# Engineering a nanobody against a DUF6795 domain-containing protein

The target is a DUF6795 domain-containing protein from Vibrionaceae.

Target sequence: MNTTQLMAALLFISFPLTSQGNMLSIFDFFKKNEYVLSPEISGHLTQDGQAFSHRDVYLEGGFLKHRYNDKTQTDLNGYFHFEPMVHAQWLKKSPLNQAYSYIGIYILIENEKTYLWESILGYEQPFNFIKNNLNNLNCNISTHDYLYYFKNPVVPNGVDLMLLSRCDIGGYKYRNKSI

Starting nanobody, numbered sequentially along the chain: EVQLVESGGGLVQPGGSLRLSCAASGFTFPYLLEYWVRQAPGKGLEWVATIIVRKNSKYYVDSVKGRFTISRDNAKKSLYLQMNSLRAEDTAVYYCARFAKEPDDDDDGFTFQEYRGQGTLVTVSS

Backbone model:
């Protein structure tokens, strides 16, 4: 029996007998915690009714010390795809600091970033409204952005979560255009 | 420690003006966005105004457009809400907030954090 299996077995026996929240926290310290850095992303880019074909699409983001960049390309019909990324670490983030991950999707027009999507992602797992929109993006890069507002799924009385995008977005409470 | 502190609330007559301030201390840069929300008595939180730092773009709820102005002062690390032509329905506790990139202990690390103040009361009454 390896050291990890032995430690896990001891914690399981202790948990049933004590039923303490502290014992659950201790067990969590010995397990890897998985964080989704980005979900699967599938999208379709157009410009003025035409497919935005064979163009680079950039994905960027960060959570804690982990930053990432990825790049894909639209196909002949303007479709692009990013595989999901997951990060695992041995200890949870401190409960005294709530941190959101960030995710951004952009293209380059004349060496200037044009963002299709900027948002938080979630804590350890993406929010459903993030996943549901990112797996079927439709973006006309010639349009302007809106700021979309969503109910906070974690904090019932929390401030609405915001998503900046020029793509077709669903499930929002309301949206605003810049003045 | 990082703090956001609202000030400038108070009692004002209808048609009057107030300027709310939100000072940050313990620092954090850069910001992704900064915003004001309010909670009227017996109501939920209502989004009032947002500024996207990167674009310097400003967004307002329809009920305050033309009367309220959101602004920033980078040197003072402050966010403002200028409220003109105040109405009774503007009575609420106003909160500032920001969503910011926070430096990590590592040279090149960071987190994204939401920070909120404790609120300042605005009462619009004769």
């Amino acid at each position: 029996m390896n050291t990890t299996q032995l430690m896990a077995a001891l914690l399981f026996i202790s948990f049933p007998l004590t039923s303490q929240g502290n014992m659950l926290s201790i067990f969590d310290f010995f397990k890897k915690n998985e964080y989704v850095l980005s979900p699967e992303i599938s999208g379709h880019l157009t410009q003025d009714g035409q497919a935005f074909s064979h163009r680079d699409v950039y994905l960027e983001g960060g959570f804690l010390k982990h930053r990432y960049n990825d790049k894909t390309q639209t196909d002949l019909n303007g479709y692009f795809h990013f595989e999901p990324m997951v990060h695992a670490q041995w200890l949870k983030k401190s409960p005294l600091n709530q941190a959101y991950s960030y995710i951004g999707i952009y293209i380059l027009i004349e060496n200037e970033k044009t963002y299709l999507w900027e948002s938080i992602l979630g804590y350890e797992q993406p929010f459903n409204f993030i996943k549901n929109n990112l797996n079927n993006l439709n973006c006309n890069i010639s349009t302007h952005d809106y700021l979309y507002y969503f109910k906070n799924p974690v904090v019932p009385n929390g401030v609405d979560l915001m998503l900046l995008s020029r793509c077709d977005i669903g499930g929002y409470k309301y949206r605003n255009k810049s003045i | 420690e990082v703090q956001l502190v609202e000030s400038g609330g108070g009692l004002v007559q209808p048609g009057g003006s107030l300027r709310l301030s939100c000072a940050a201390s313990g620092f954090t840069f850069p910001y992704l966005l900064e915003y004001w929300v309010r909670q009227a008595p017996g109501k939920g939180l209502e989004w009032v105004a947002t500024i996207i730092v990167r674009k310097n773009s400003k967004y307002y709820v329809d009920s305050v457009k033309g009367r309220f102005t959101i602004s920033r002062d980078n040197a003072k690390k402050s966010l403002y809400l200028q409220m003109n032509s105040l109405r009774a329905e503007d009575t609420a506790v106003y909160y500032c907030a920001r969503f910011a990139k926070e430096p990590d202990d590592d040279d090149d690390g960071f987190t994204f954090q939401e920070y909120r103040g404790q609120g300042t009361l605005v009462t619009v009454s004769s």

All structures and binding effects described here are predicted by computation, not measured.

## 1. Thr111Ala + Phe112Tyr

In the nanobody's CDR3, Thr111 touches target Leu64 and Ala99, while Phe112 meets target Tyr102 and shares a backbone hydrogen bond with Tyr100. The mutant is predicted to bind more tightly and becomes the template for further mutations.

Ala111 keeps the Leu64 contact. Tyr112 loses the backbone bond but lies against target Gly62, Tyr100, Tyr102 and Ile120. This broader aromatic packing may explain the gain, although the two mutations cannot be credited separately.

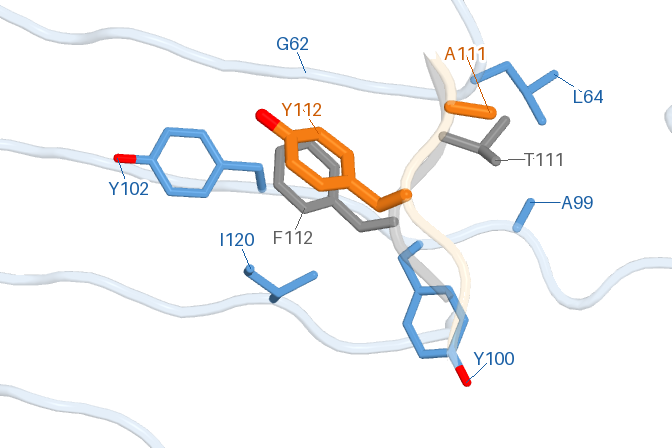
Thr111Ala + Phe112Tyr, with old side chains gray, new ones orange, and target residues, including Leu64, Tyr100, Tyr102 and Ile120, blue. Dashes in these pictures mark polar contacts in a single prediction; the discussion ignores those that don't recur across predictions.

## 2. Phe99Gln + Gly109Ala

Also in CDR3, Phe99 rests on target Tyr100 and Ile120, and Gly109 grazes target Lys65. The predicted effect is positive, and both mutations join the template.

Gln99 still contacts Ile120 and also hydrogen-bonds to its backbone, while Ala109 remains peripheral. Nanobody Leu32 and Ile52 gain contact with target Leu164. The glutamine amide may help by satisfying a backbone polar group, which a phenyl ring cannot readily do.

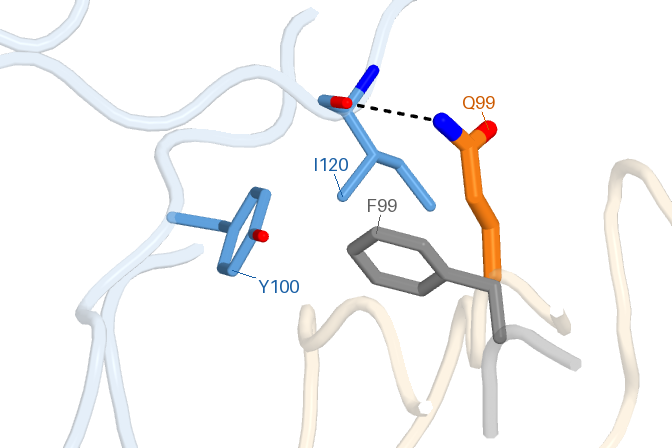
Phe99Gln beside target Tyr100 and Ile120.

## 3. Ala100Asp + Tyr112Asp

CDR3 Ala100 brushes target Ile120, and Tyr112 is modelled here against target Gly62, Phe63 and Tyr102. This mutant comes out far behind in the prediction, so the template stands.

The nanobody shifts, and its Gln99 loses the hydrogen bond. Asp100 finds no steady partner, and Asp112 only skims target Asn97, Gln98 and Tyr100. A small carboxylate is probably a poor substitute for a ring on this aromatic patch.

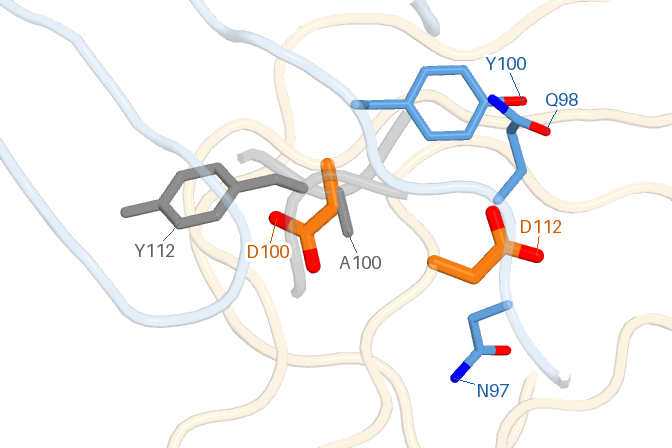
Ala100Asp + Tyr112Asp near target Asn97, Gln98 and Tyr100, with the template overlaid on the mutant's pose.

## 4. Ile52Thr + Gln113Leu

Ile52 in CDR2 contacts target Leu147 and Leu164; Gln113 in CDR3 hydrogen-bonds to the backbone of target Gln98. The pair is predicted to stabilize the complex and is carried forward.

Thr52 retains only Leu164, and Leu113 settles against target Tyr100. Nanobody Tyr31, Trp47 and Arg54 gain packing, although salt bridges to target Asp145 disappear. The added nonpolar contact plausibly outweighs the lost polar interactions.

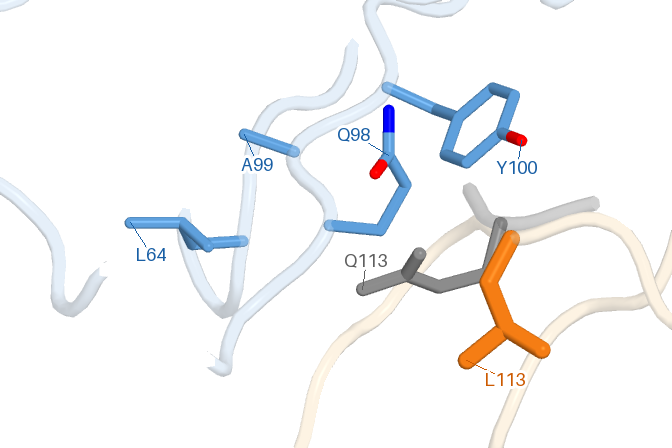
Gln113Leu with target Leu64, Gln98, Ala99 and Tyr100.

## 5. Tyr35Leu + Tyr112Glu

Tyr35 in CDR1 leans on target Met162, while CDR3 Tyr112 covers target Gly62, Tyr102 and Ile120. The mutant is expected to be a much weaker binder and is set aside.

No reliable binding geometry emerges, so its contacts are unknown. Removing two rings and bringing a charge to a largely nonpolar patch could each be costly.

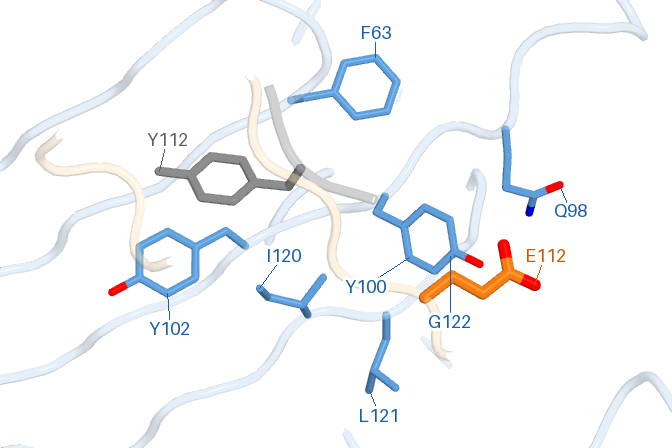
Tyr112Glu overlaid on the template's pose, near target Phe63, Tyr100, Tyr102 and Ile120.

## 6. Tyr31Leu + Leu32Ile

In CDR1, Tyr31 touches target Tyr102 and Ile120, and Leu32 lies along the target strand from Glu118 to Ile120. The predicted effect is strongly negative, leaving the template unchanged.

Leu31 keeps only Ile120, whereas Ile32 holds the strand and adds Tyr102. Nanobody Tyr112 loses its Ile120 contact. Side-chain shape may matter in this cluster, but such modest changes do not fully explain the penalty.

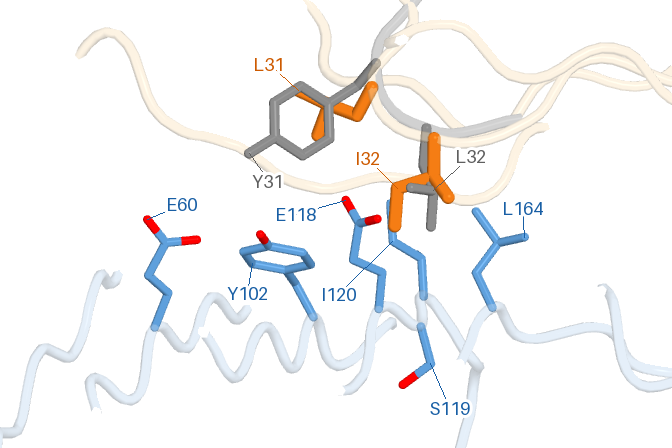
Tyr31Leu + Leu32Ile facing target Tyr102, Glu118, Ser119 and Ile120.

## 7. Ala109Phe + Glu114Asp

CDR3 Ala109 just reaches target Lys65, and Glu114 rests against target Tyr100. The mutant is predicted to bind far more weakly and is not kept.

Phe109 presses against Lys65, but Asp114 has no lasting contact. Nanobody Tyr31, Leu32 and Tyr112 each lose some packing, although Tyr112 picks up Tyr100. Aspartate may be too short, or the new ring may disturb the loop.

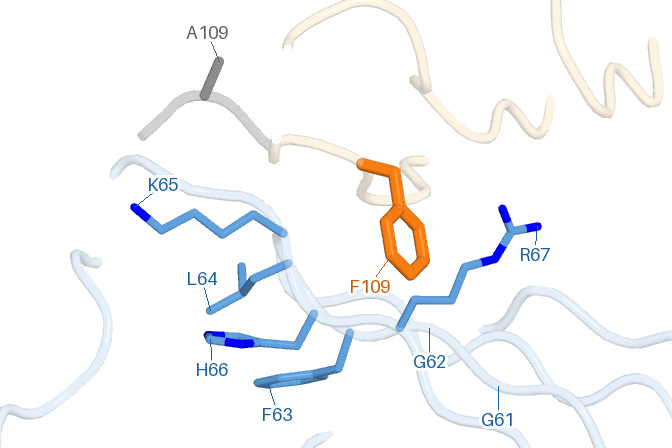
Ala109Phe beside target Leu64, Lys65 and His66, with the template overlaid on the mutant's pose.

## 8. Tyr59Arg + Asp108Glu

Tyr59 in CDR2 spans target Leu147, Leu164, Asn176, Lys177 and Ser178; CDR3 Asp108 has no consistent partner. These mutations are predicted to destabilize the complex greatly and are dropped.

The mutant cannot be placed with confidence. A flexible, charged arginine may be unable to replace a flat ring against two leucines, though Glu108 could also contribute.

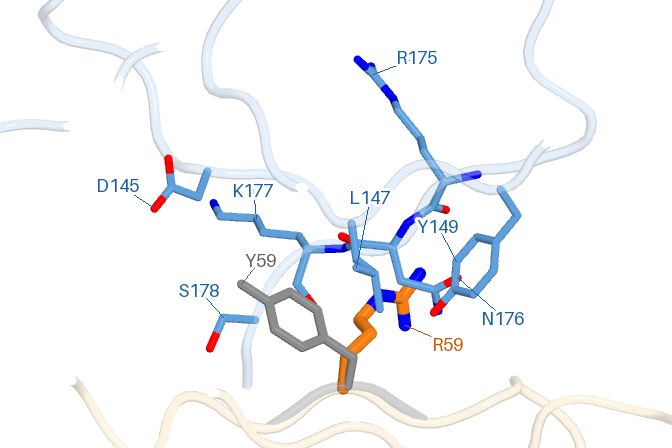
Tyr59Arg overlaid on the template's pose, among target Leu147, Tyr149, Asn176, Lys177 and Ser178.

## 9. Gln99Arg + Leu113Met

In CDR3, Gln99 hydrogen-bonds to the backbone of target Ile120, and Leu113 contacts target Tyr100. The prediction puts this mutant far behind the template, which is retained.

Its orientation on the target is uncertain. Methionine preserves hydrophobicity, so arginine's extra length and charge seem the likelier cause, but neither mutation is tested alone.

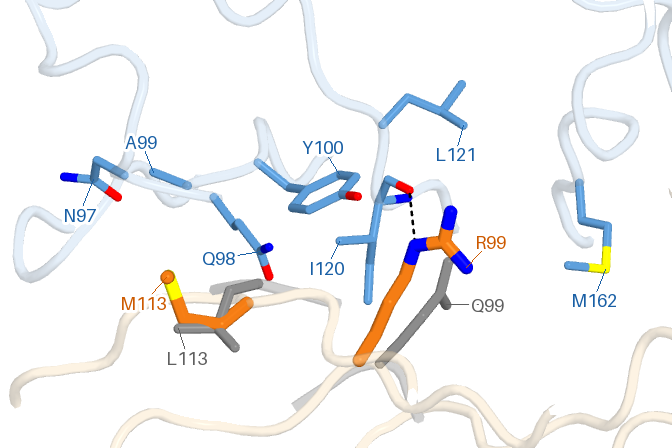
Gln99Arg + Leu113Met with target Tyr100, Ile120 and Met162.

## 10. Tyr35Phe + Leu113Val

CDR1 Tyr35 sits against target Met162, and CDR3 Leu113 against target Tyr100. Much weaker binding is predicted, and neither mutation is adopted.

Phe35 maintains the Met162 contact, while Val113 leaves Tyr100 and only grazes target Val159. Valine probably lacks leucine's reach, although the missing hydroxyl at position 35 may matter too.

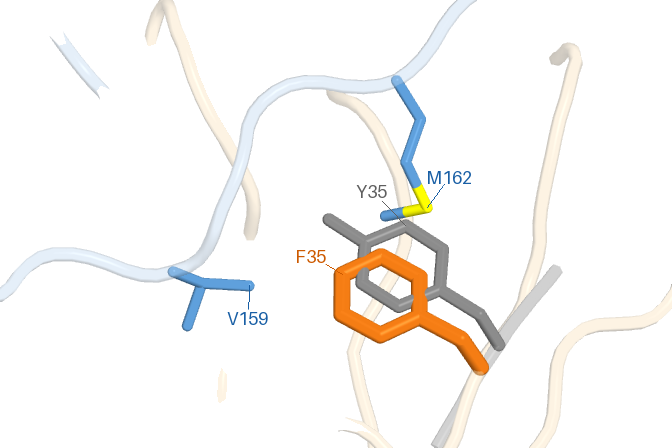
Tyr35Phe next to target Val159 and Met162.

## 11. Leu33Val + Phe110His

Leu33 in CDR1 nestles among target Leu147, Met162 and Leu164; Phe110 in CDR3 lightly touches target Leu64. The predicted effect is large and negative, so the template stays.

There is no dependable model of this complex. The shorter valine might leave a gap in the hydrophobic cluster, but an effect of the more polar histidine cannot be excluded.

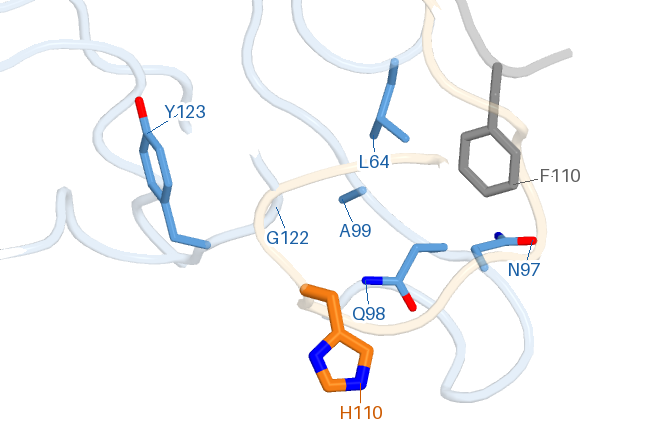
Phe110His overlaid on the template's pose, near target Leu64, Asn97, Gln98 and Ala99.

## 12. Leu32Asn + Tyr112His

CDR1 Leu32 contacts target Glu118, Ser119 and Ile120, and CDR3 Tyr112 meets target Gly62, Tyr102 and Ile120. The mutant is expected to be a far weaker binder and is discarded.

Its contacts cannot be assigned reliably. Both replacements are more polar, which presumably suits the hydrophobic surface around Ile120 poorly.

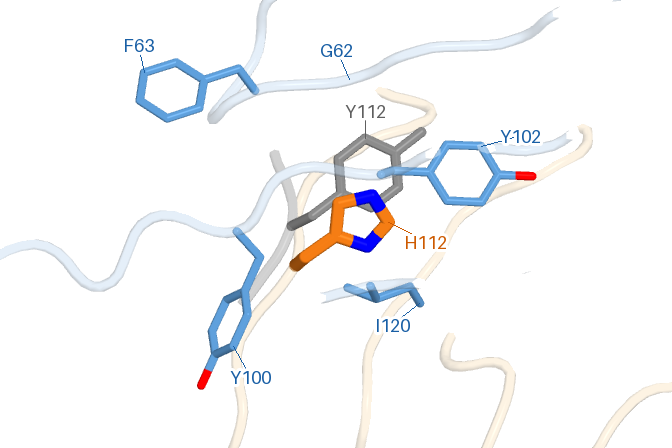
Tyr112His with target Gly62, Phe63, Tyr100, Tyr102 and Ile120.

## 13. Tyr31Arg + Tyr59Ser

CDR1 Tyr31 lies on target Tyr102 and Ile120, while CDR2 Tyr59 bridges target Leu147, Leu164 and the stretch from Asn176 to Ser178. The mutant is predicted to bind more weakly and does not replace the template.

Arg31 preserves the packing, hydrogen-bonds to Tyr102 and forms salt bridges with target Glu60 and Glu118. Ser59, however, reaches only Asn176, and nanobody Lys58, Tyr60 and Lys65 all release target Ile179. The losses around serine appear to outweigh any benefit from arginine.

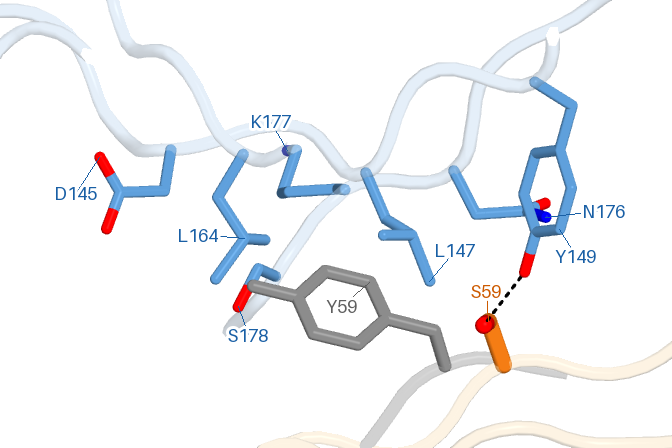
Tyr59Ser among target Leu147, Leu164, Asn176, Lys177 and Ser178.

## 14. Thr52Ile + Arg54Gln

In CDR2, Thr52 touches target Leu164, while Arg54 lies against target Tyr115 and forms a salt bridge with Glu118. The pair is predicted to destabilize the complex severely and is left out.

Ile52 keeps Leu164, but Gln54 makes no stable contact, and CDR1 loses some packing. New salt bridges from nanobody Lys55 to target Glu118 and Asp145 do not compensate, suggesting that arginine supplies useful shape as well as charge. Restoring isoleucine may share the blame.

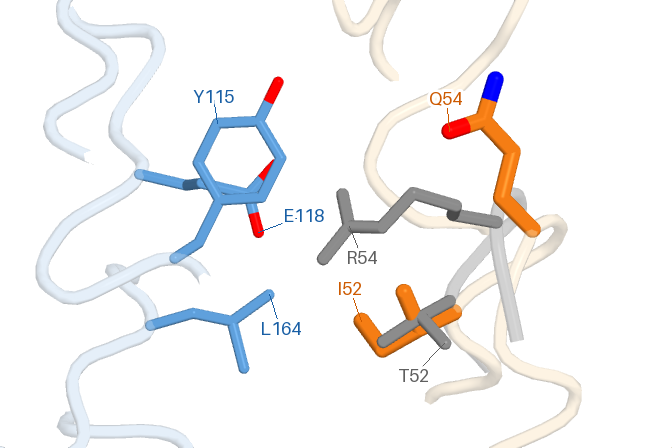
Thr52Ile + Arg54Gln beside target Tyr115, Glu118 and Leu164.

## 15. Lys58Trp + Tyr59Ser

The backbone of CDR2 Lys58 hydrogen-bonds to target Ser178 and Ile179, and neighboring Tyr59 covers target Leu147, Leu164 and Asn176 to Ser178. The mutant comes out behind in the prediction, and the template is kept.

Trp58 has no persistent contact. Ser59 touches Asn176 and hydrogen-bonds to target Tyr149, but the nanobody framework again loses Ile179. Both Ser59 mutants share this loss, suggesting that tyrosine helps hold the target's C-terminal end in place.

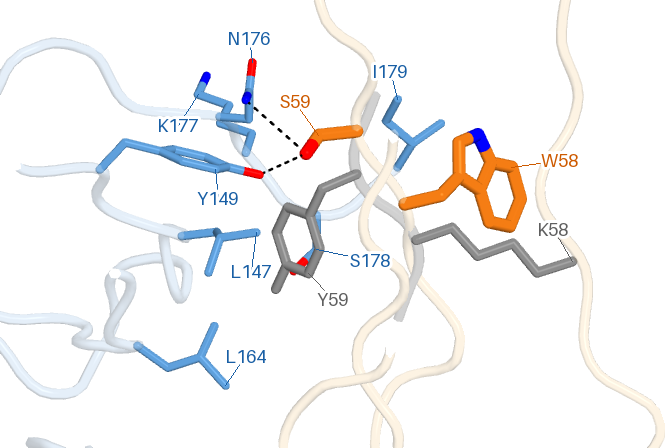
Lys58Trp + Tyr59Ser with target Leu147, Tyr149, Leu164 and Asn176 to Ile179.

## The final design and what the target favors

The best design is mutant 4, which carries Ile52Thr + Phe99Gln + Gly109Ala + Thr111Ala + Phe112Tyr + Gln113Leu and is predicted to bind far more tightly than the starting nanobody.

Final sequence: EVQLVESGGGLVQPGGSLRLSCAASGFTFPYLLEYWVRQAPGKGLEWVATITVRKNSKYYVDSVKGRFTISRDNAKKSLYLQMNSLRAEDTAVYYCARQAKEPDDDDDAFAYLEYRGQGTLVTVSS

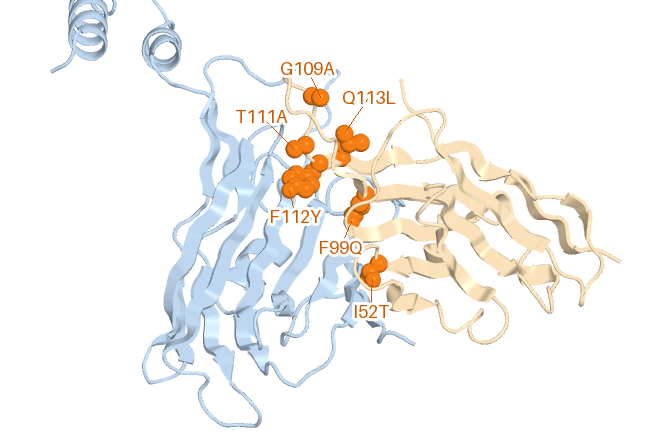
The final complex, with the target pale blue, the nanobody pale orange and the mutated side chains as orange spheres.

Because every mutation comes paired, preferences at single positions are inferences. Around target Tyr100, Tyr102 and Ile120, the predictions favor tyrosines at nanobody positions 31 and 112, leucines at 32 and 113, a neutral hydrogen-bonding glutamine at 99, and glutamate's reach at 114.

On target Leu147, Met162 and Leu164, they favor the hydrophobic and aromatic packing of nanobody Leu33, Tyr35 and Tyr59, supported by Thr52 and framework Trp47. Nanobody Arg54 supplies charge and packing at target Glu118 and Tyr115, while the backbone of nanobody Lys58 holds target Ile179.

The predictions disfavor mutants that put an acid or histidine at nanobody position 112, remove the ring at 59, or shorten the side chains at 33, 54, 113 or 114. In these mutants, new salt bridges and hydrogen bonds do not make up for lost packing.